# Swapping residues in a nanobody against ribosome-binding factor A

The target was bacterial ribosome-binding factor A: MNGCSRVKRVGSLLRREISLVLRDRVKDPRVREVVVTGVDVSEDLRYARAYVSVMGSPQEQRDAIEGLNRASRFIRAELGRRLRIRRIPEIAFLRDTSFEYGAYIEELLRRVRGGG

The starting nanobody, numbered sequentially along the chain, was: QVQLQESGGGLVQPGSSLRLSCAASGFTFDDYLMHWVRQAPGKGPEWVSIIDPDSIQTNYATSVKGRFSISRDNPSKTLYLQMNSLRPEDSAVYYCARSAGPAGTFTSGGSKIDYRGQGTQVTVSS

Predicted structure:
Amino acid sequence: MNGCSRVKRVGSLLRREISLVLRDRVKDPRVREVVVTGVDVSEDLRYARAYVSVMGSPQEQRDAIEGLNRASRFIRAELGRRLRIRRIPEIAFLRDTSFEYGAYIEELLRRVRGGG
Amino acid sequence: QVQLQESGGGLVQPGSSLRLSCAASGFTFDDYLMHWVRQAPGKGPEWVSIIDPDSIQTNYATSVKGRFSISRDNPSKTLYLQMNSLRPEDSAVYYCARSAGPAGTFTSGGSKIDYRGQGTQVTVSS
């Protein structure tokens, strides 16, 4: 509970705070239309993987992820100004593949039960 | 039990607006990423929009960007989709859906949808 719960809490905090930094501080239009869906943080808080939902063509998706990763040090610095935690992890941005359009969404709608 | 109940669909003319609502119960709505997904007859389903728990970030399929707006009201546990400048191509059953777990708790593979509502029919016809 303790270590795993702490890592999940930091992940949830980082998801929200990264979302704010992207909205307010990052000017690149290629990375302004992303949604941070989750953040995995290592137990020692050294490294984090931030998953993002990115829409568009495959090239637009690659450009967004590349832009986010190029901005990663800037984003980490901004988080350092916003947060009072002992260590801000190094952040790698990864595409959230859960929302690839087409066959995947079709399978989800077929398998997911209606509410109730 | 998780319940999602959509409403607000109907038959409208091209160029019209509609606002869809989705009432959520049985889970901590405030903590979840929420989605709209649609499916037209004889076609595969299409993801429409996503909103994070705090309404900080939203995104849209390119086919609806600039015309549709997703929002949520966490106190009333309600998700919305404002649909403007409706086109015949927007005719579909629209589903409200939630991610498979509170935002920020996902491990590899990212967020998935695990529940959807019964859907509300939108028909855009002259």

Every structure and binding outcome here was computed, and none was measured.

## 1. S111N

The S111N mutant was predicted to match the template (the best design so far, here the starting nanobody) in binding. In CDR3, asparagine kept the backbone hydrogen bonds to target D96 and S98 but lost serine's side-chain bond to D96 and its packing on F99. Those two contacts were apparently dispensable. The template stayed as it was.

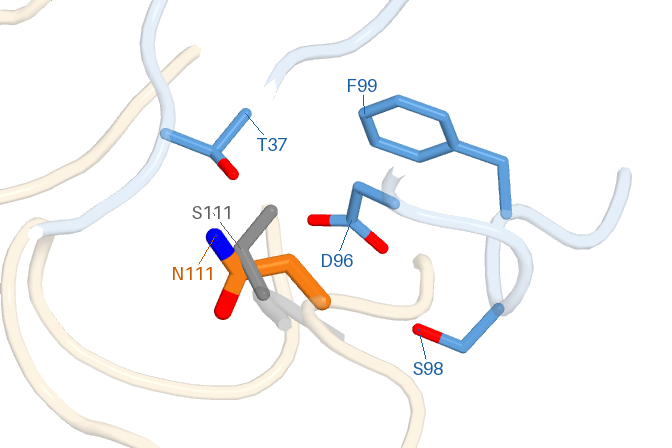
S111N beside target T37, D96, S98 and F99, with the old side chain gray, the new one orange and target residues blue. Throughout, dashed lines are the polar contacts of just the one model drawn; the text counts only contacts that most of the models share.

## 2. P53D/D54Y

P53D/D54Y made the nanobody a looser binder than the template in the predictions, and was dropped. In CDR2, D53 gained a salt bridge to target R15, which proline had only grazed. However, Y54 traded salt bridges with target R15 and R16 for packing on R16, and binder A103 lost its packing on R15. The negative charge may have been better placed at 54, within reach of both arginines, though neither swap was tested alone.

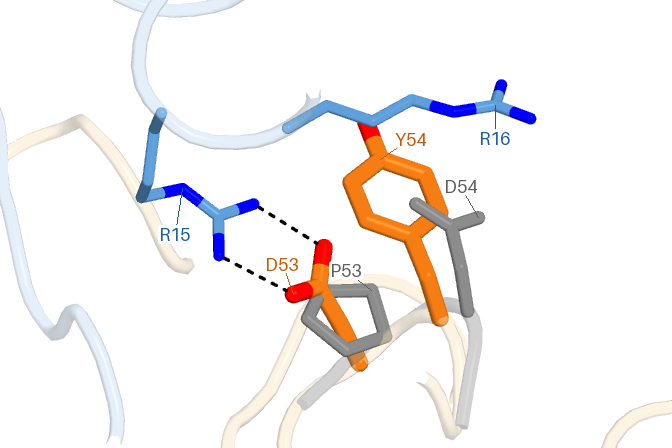
P53D/D54Y with target R15 and R16.

## 3. H35M/N59F

Carrying H35M/N59F, the nanobody was severely impaired in predicted binding, so the template stood. Binder H35 in CDR1 had rested against target F99, while N59 in CDR2 had packed against target E33 and hydrogen-bonded to its backbone. A phenylalanine side chain cannot make that bond, but the mutant could not be placed reliably on the target, leaving the cause uncertain.

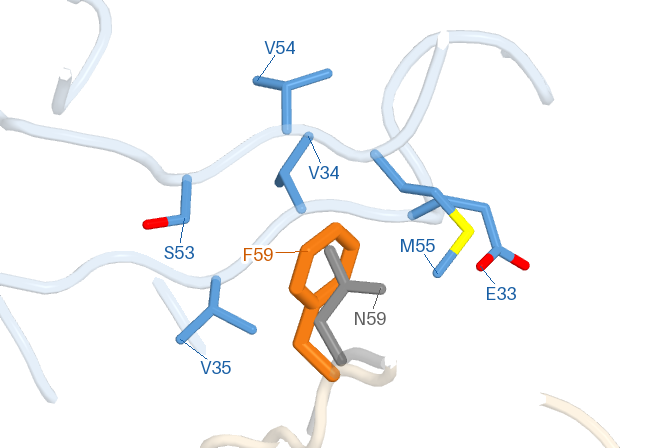
N59F with target E33, V34, V35 and M55.

## 4. T105L

With T105L, computed binding was about level with the template's, and the swap was not kept. Threonine had made no lasting contact from this CDR3 position. Leucine reached target K8, but binder A103 lost its packing on target R15, so gain and loss may have cancelled.

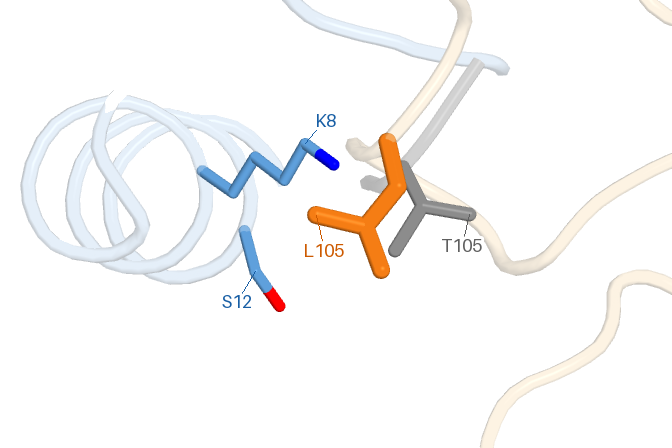
T105L near target K8 and S12.

## 5. A103S

A103S was predicted to make the nanobody a tighter binder, and this mutant became the template. The CDR3 alanine had packed against target R15, whereas serine only brushed target D40. A small hydroxyl group may suit such charged surroundings, but the contacts did not really explain the gain.

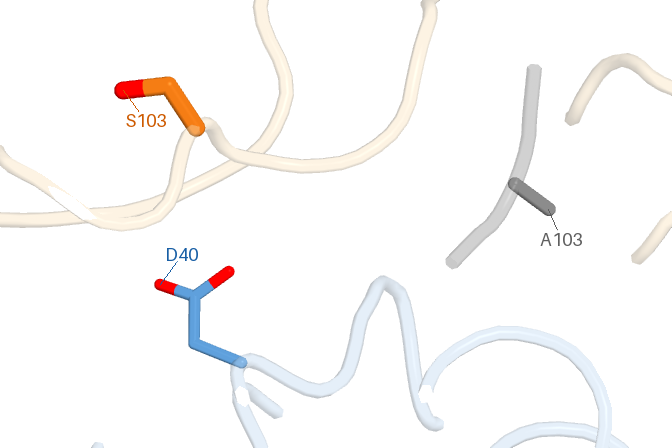
A103S near target D40, with the old binder laid onto the new pose.

## 6. G110L

Carrying G110L, the nanobody was essentially unchanged in modelled binding, and glycine stayed. This CDR3 residue went from skimming target Y51, D96 and S98 to skimming D96, T97 and S98. Leucine probably found little hydrophobic surface along that polar loop.

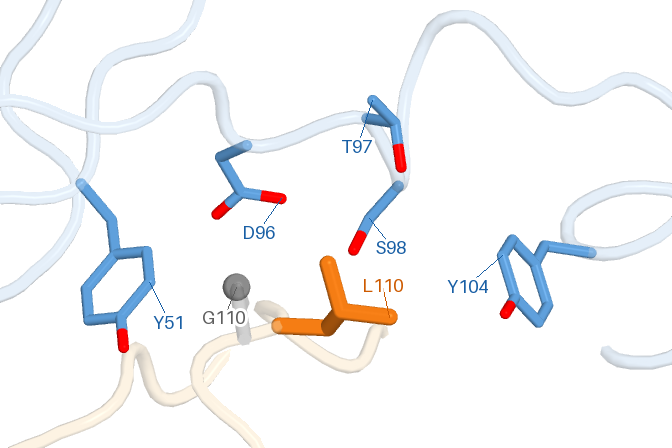
G110L among target Y51, D96, T97, S98 and Y104.

## 7. Q57E/S111T

The Q57E/S111T mutant underperformed the template in predicted binding and was set aside. In CDR2, Q57 had packed against target S19 and V35 and hydrogen-bonded to S19 and the backbone of V34 and V36. Glutamate kept all but the V34 bond, plausibly because it lacks glutamine's amide donor. Binder T111 preserved serine's bonds to target D96 and S98, so suspicion fell on position 57, without proof.

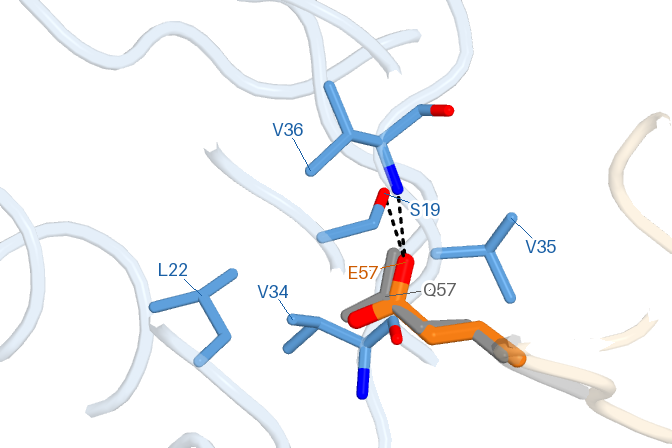
Q57E with target S19, L22, V34, V35 and V36.

## 8. G110H

G110H left the nanobody neither tighter nor looser in the predictions, and was not carried forward. Histidine settled against target S98, which glycine had hardly reached, but binder D54 lost its salt bridge to target R16. Position 110 again seemed to tolerate bulk without profiting from it.

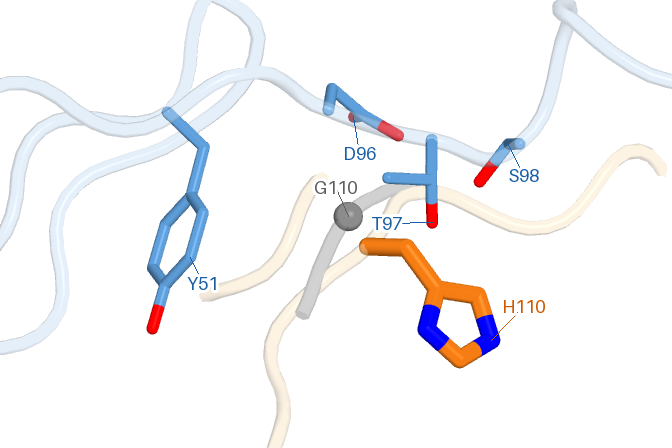
G110H beside target Y51, D96, T97 and S98.

## 9. S108A/S111W

With S108A/S111W in CDR3, the nanobody was impaired in computed binding, and the template held. A108 lost a faint contact with target T97. W111 kept the backbone bonds to target D96 and S98 and added packing on T37 and G38, but gave up the side-chain bond to D96. Since S111N had lost that bond harmlessly, tryptophan's bulk or the swap at 108 was the likelier cause.

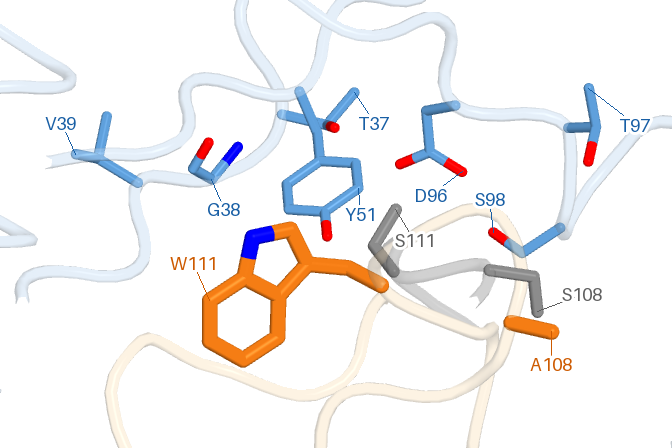
S108A/S111W with target T37, G38, D96, T97 and S98.

## 10. S99G/K112I

The S99G/K112I mutant fell short of the template in predicted binding and was discarded. In CDR3, G99 lost serine's light contact with target F99. Binder K112 had lain against target Y104, which I112 scarcely reached, although neighbouring I113 picked up packing there. Lysine's long chain may have fitted the ring better, or glycine may have loosened the loop.

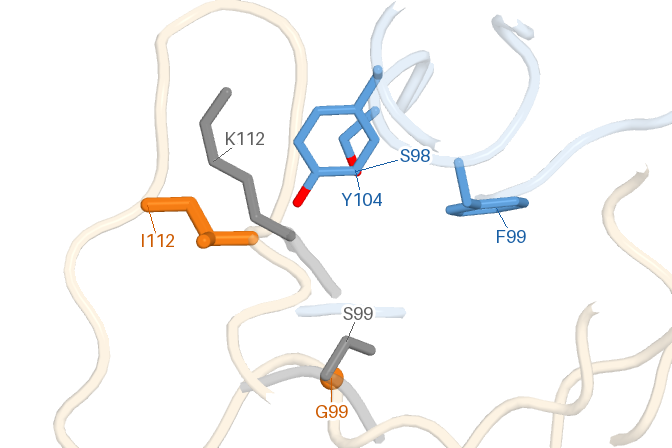
S99G/K112I with target S98, F99 and Y104.

## 11. Q57N/S103K

Q57N/S103K was predicted to give a looser binder than the template, and neither swap was kept. N57, a methylene shorter than glutamine, lost the hydrogen bonds to target S19, V34 and V36 and retained only packing on V35. Binder K103 found no stable partner, and its charge may have been unwelcome near target R15. A new backbone hydrogen bond from binder S108 to target Y51 evidently did not compensate.

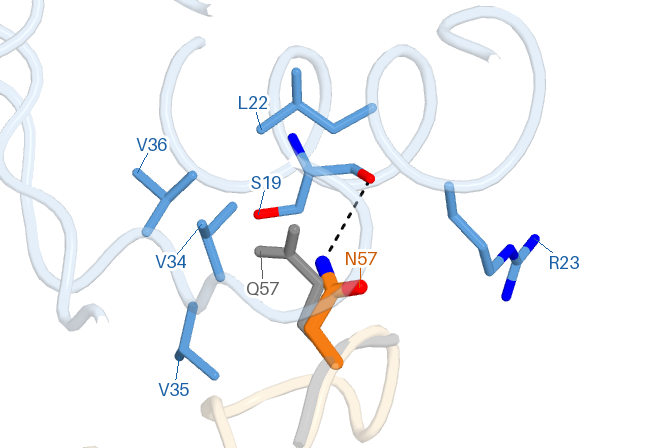
Q57N among target S19, R23, V34, V35 and V36.

## 12. D54E/T107S

Carrying D54E/T107S, the nanobody was improved in predicted binding, and both swaps joined A103S in the template. E54 kept the salt bridge to target R15 and the packing on R16, but lost the R16 salt bridge. CDR3 position 107 had no persistent contact before or after.

The gains appeared elsewhere: binder S103 now packed against and hydrogen-bonded to target R15, and binder T105 leaned on target K8. The longer acid may have helped R15 meet CDR3, but the credit could not be split between the swaps.

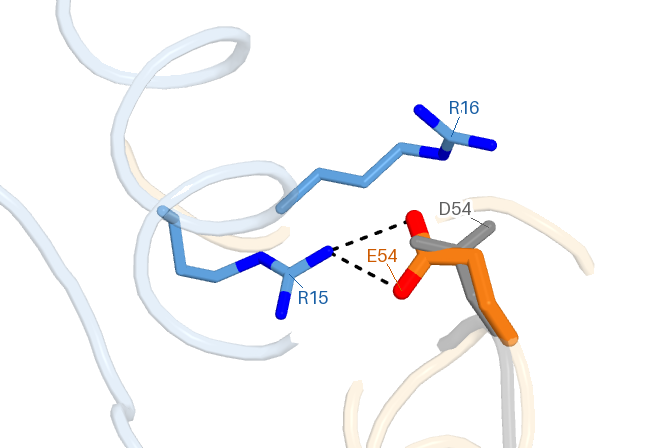
D54E beside target R15 and R16.

## 13. Q57I/T58L

The Q57I/T58L mutant fell far below the template in modelled binding and was dropped. Isoleucine could not supply glutamine's hydrogen bonds to target S19, V34 and V36, while binder T58 had only glanced off target V35. Adjacent bulky hydrophobes may have disturbed CDR2, but there was no trustworthy pose in which to check.

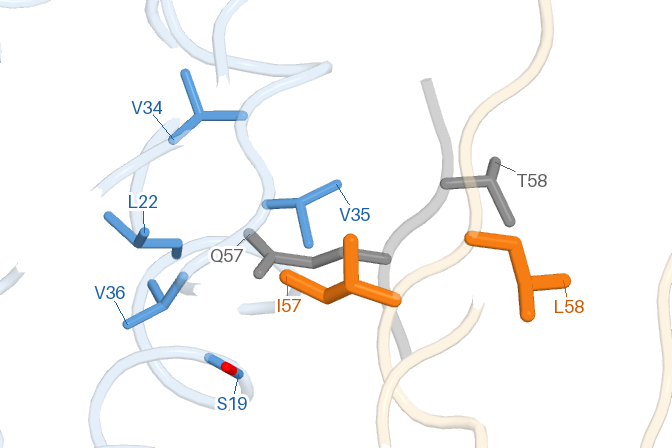
Q57I/T58L with target S19, L22, V34, V35 and V36.

## 14. Q57A/G110R

Q57A/G110R made the nanobody a tighter binder in the predictions, and both swaps entered the template. A57 shed all of glutamine's hydrogen bonds and kept only packing on target V35, while binder R110 merely grazed target T97 and S98. The pose shifted, with binder S103 losing its hold on target R15 and binder F106 its packing on target G38.

These contacts did not explain the gain, but they showed that the Q57 hydrogen bonds were not essential. Alanine's small size may have let the nanobody reseat, or arginine may have benefited from the nearby charge of target D96.

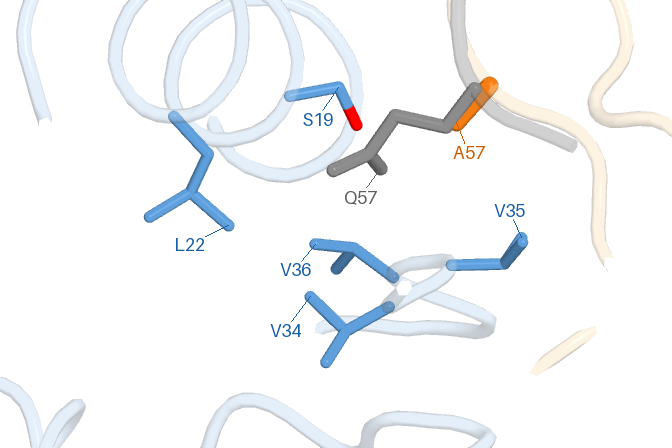
Q57A with target S19, L22, V34, V35 and V36.

## 15. S107V

Carrying S107V, the nanobody was about unchanged in computed binding, so the template kept serine. Valine lost marginal contacts with target D40 and R49, while binder S103 regained its hydrogen bond to target R15. Position 107 seemed to contribute little directly.

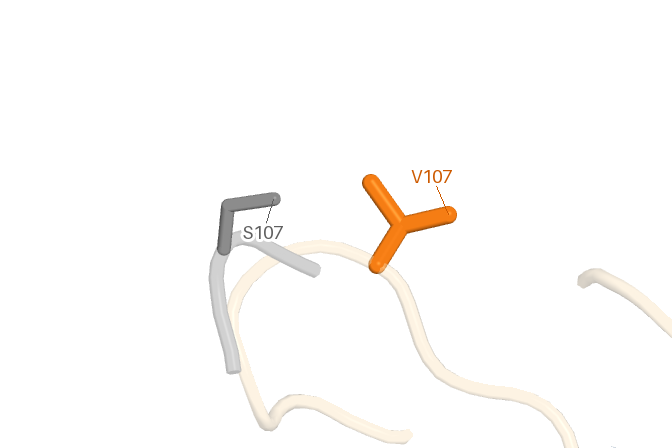
S107V, with the old binder laid onto the new pose and no target residue close enough to draw.

## 16. I56L/S108H

The I56L/S108H mutant was predicted to underperform the template in binding and was not kept. In CDR2, leucine packed against target S19, L20 and R23, just as isoleucine had. Binder H108 made slight contact with target Y51, where serine had had no steady partner. The contacts offered no clear reason for the loss.

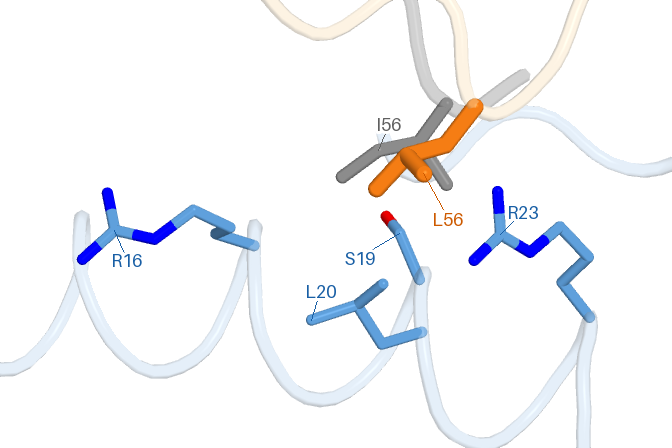
I56L against target R16, S19, L20 and R23.

## What this target wants from a binder

The best design carried D54E/Q57A/A103S/T107S/G110R and was predicted to bind far better than the starting nanobody: QVQLQESGGGLVQPGSSLRLSCAASGFTFDDYLMHWVRQAPGKGPEWVSIIDPESIATNYATSVKGRFSISRDNPSKTLYLQMNSLRPEDSAVYYCARSAGPSGTFSSGRSKIDYRGQGTQVTVSS

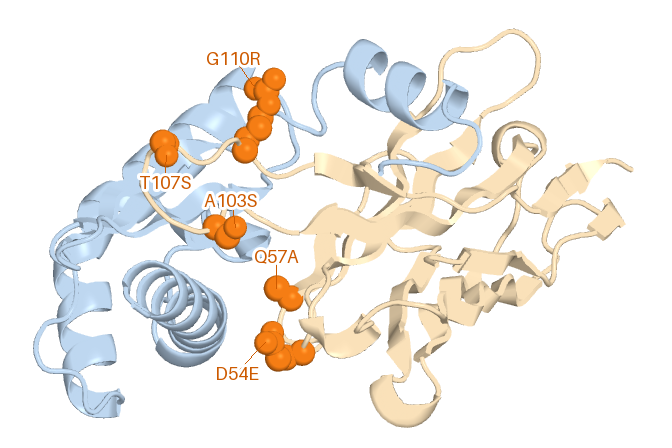
The whole final complex, with the target pale blue, the binder pale orange and side chains that differ from the start as orange spheres.

In this confidently modelled interface, the predictions favored a CDR2 with an acid at 54 for target R15, isoleucine at 56 against target S19, L20 and R23, and alanine at 57 on target V35, the last tested only alongside R110. Binder N59 and K65 held target E33 through a hydrogen bond and a salt bridge.

In CDR3 they favored serine at 103, the only gain traced to a single swap. Binder F106 laid its ring against target D40 to S42 and Y47 to R49, binder S111 bonded to target D96 and S98, and binder K112 and I113 packed against target Y104. Elsewhere, binder H35, W47 and I50 met target F99, while framework Q39, P45, Y95 and R116 gathered around target L109. Many of these positions were never varied.

Single swaps at binder 105, 107 and 110 made little difference. The predictions disfavored designs that moved the acid from 54 to 53, put glutamate, asparagine or isoleucine at 57, or carried L56, K103, W111 or I112, and they penalized H35M/N59F and Q57I/T58L most. All of those losses came from paired swaps, so the warnings apply most firmly to the pairs.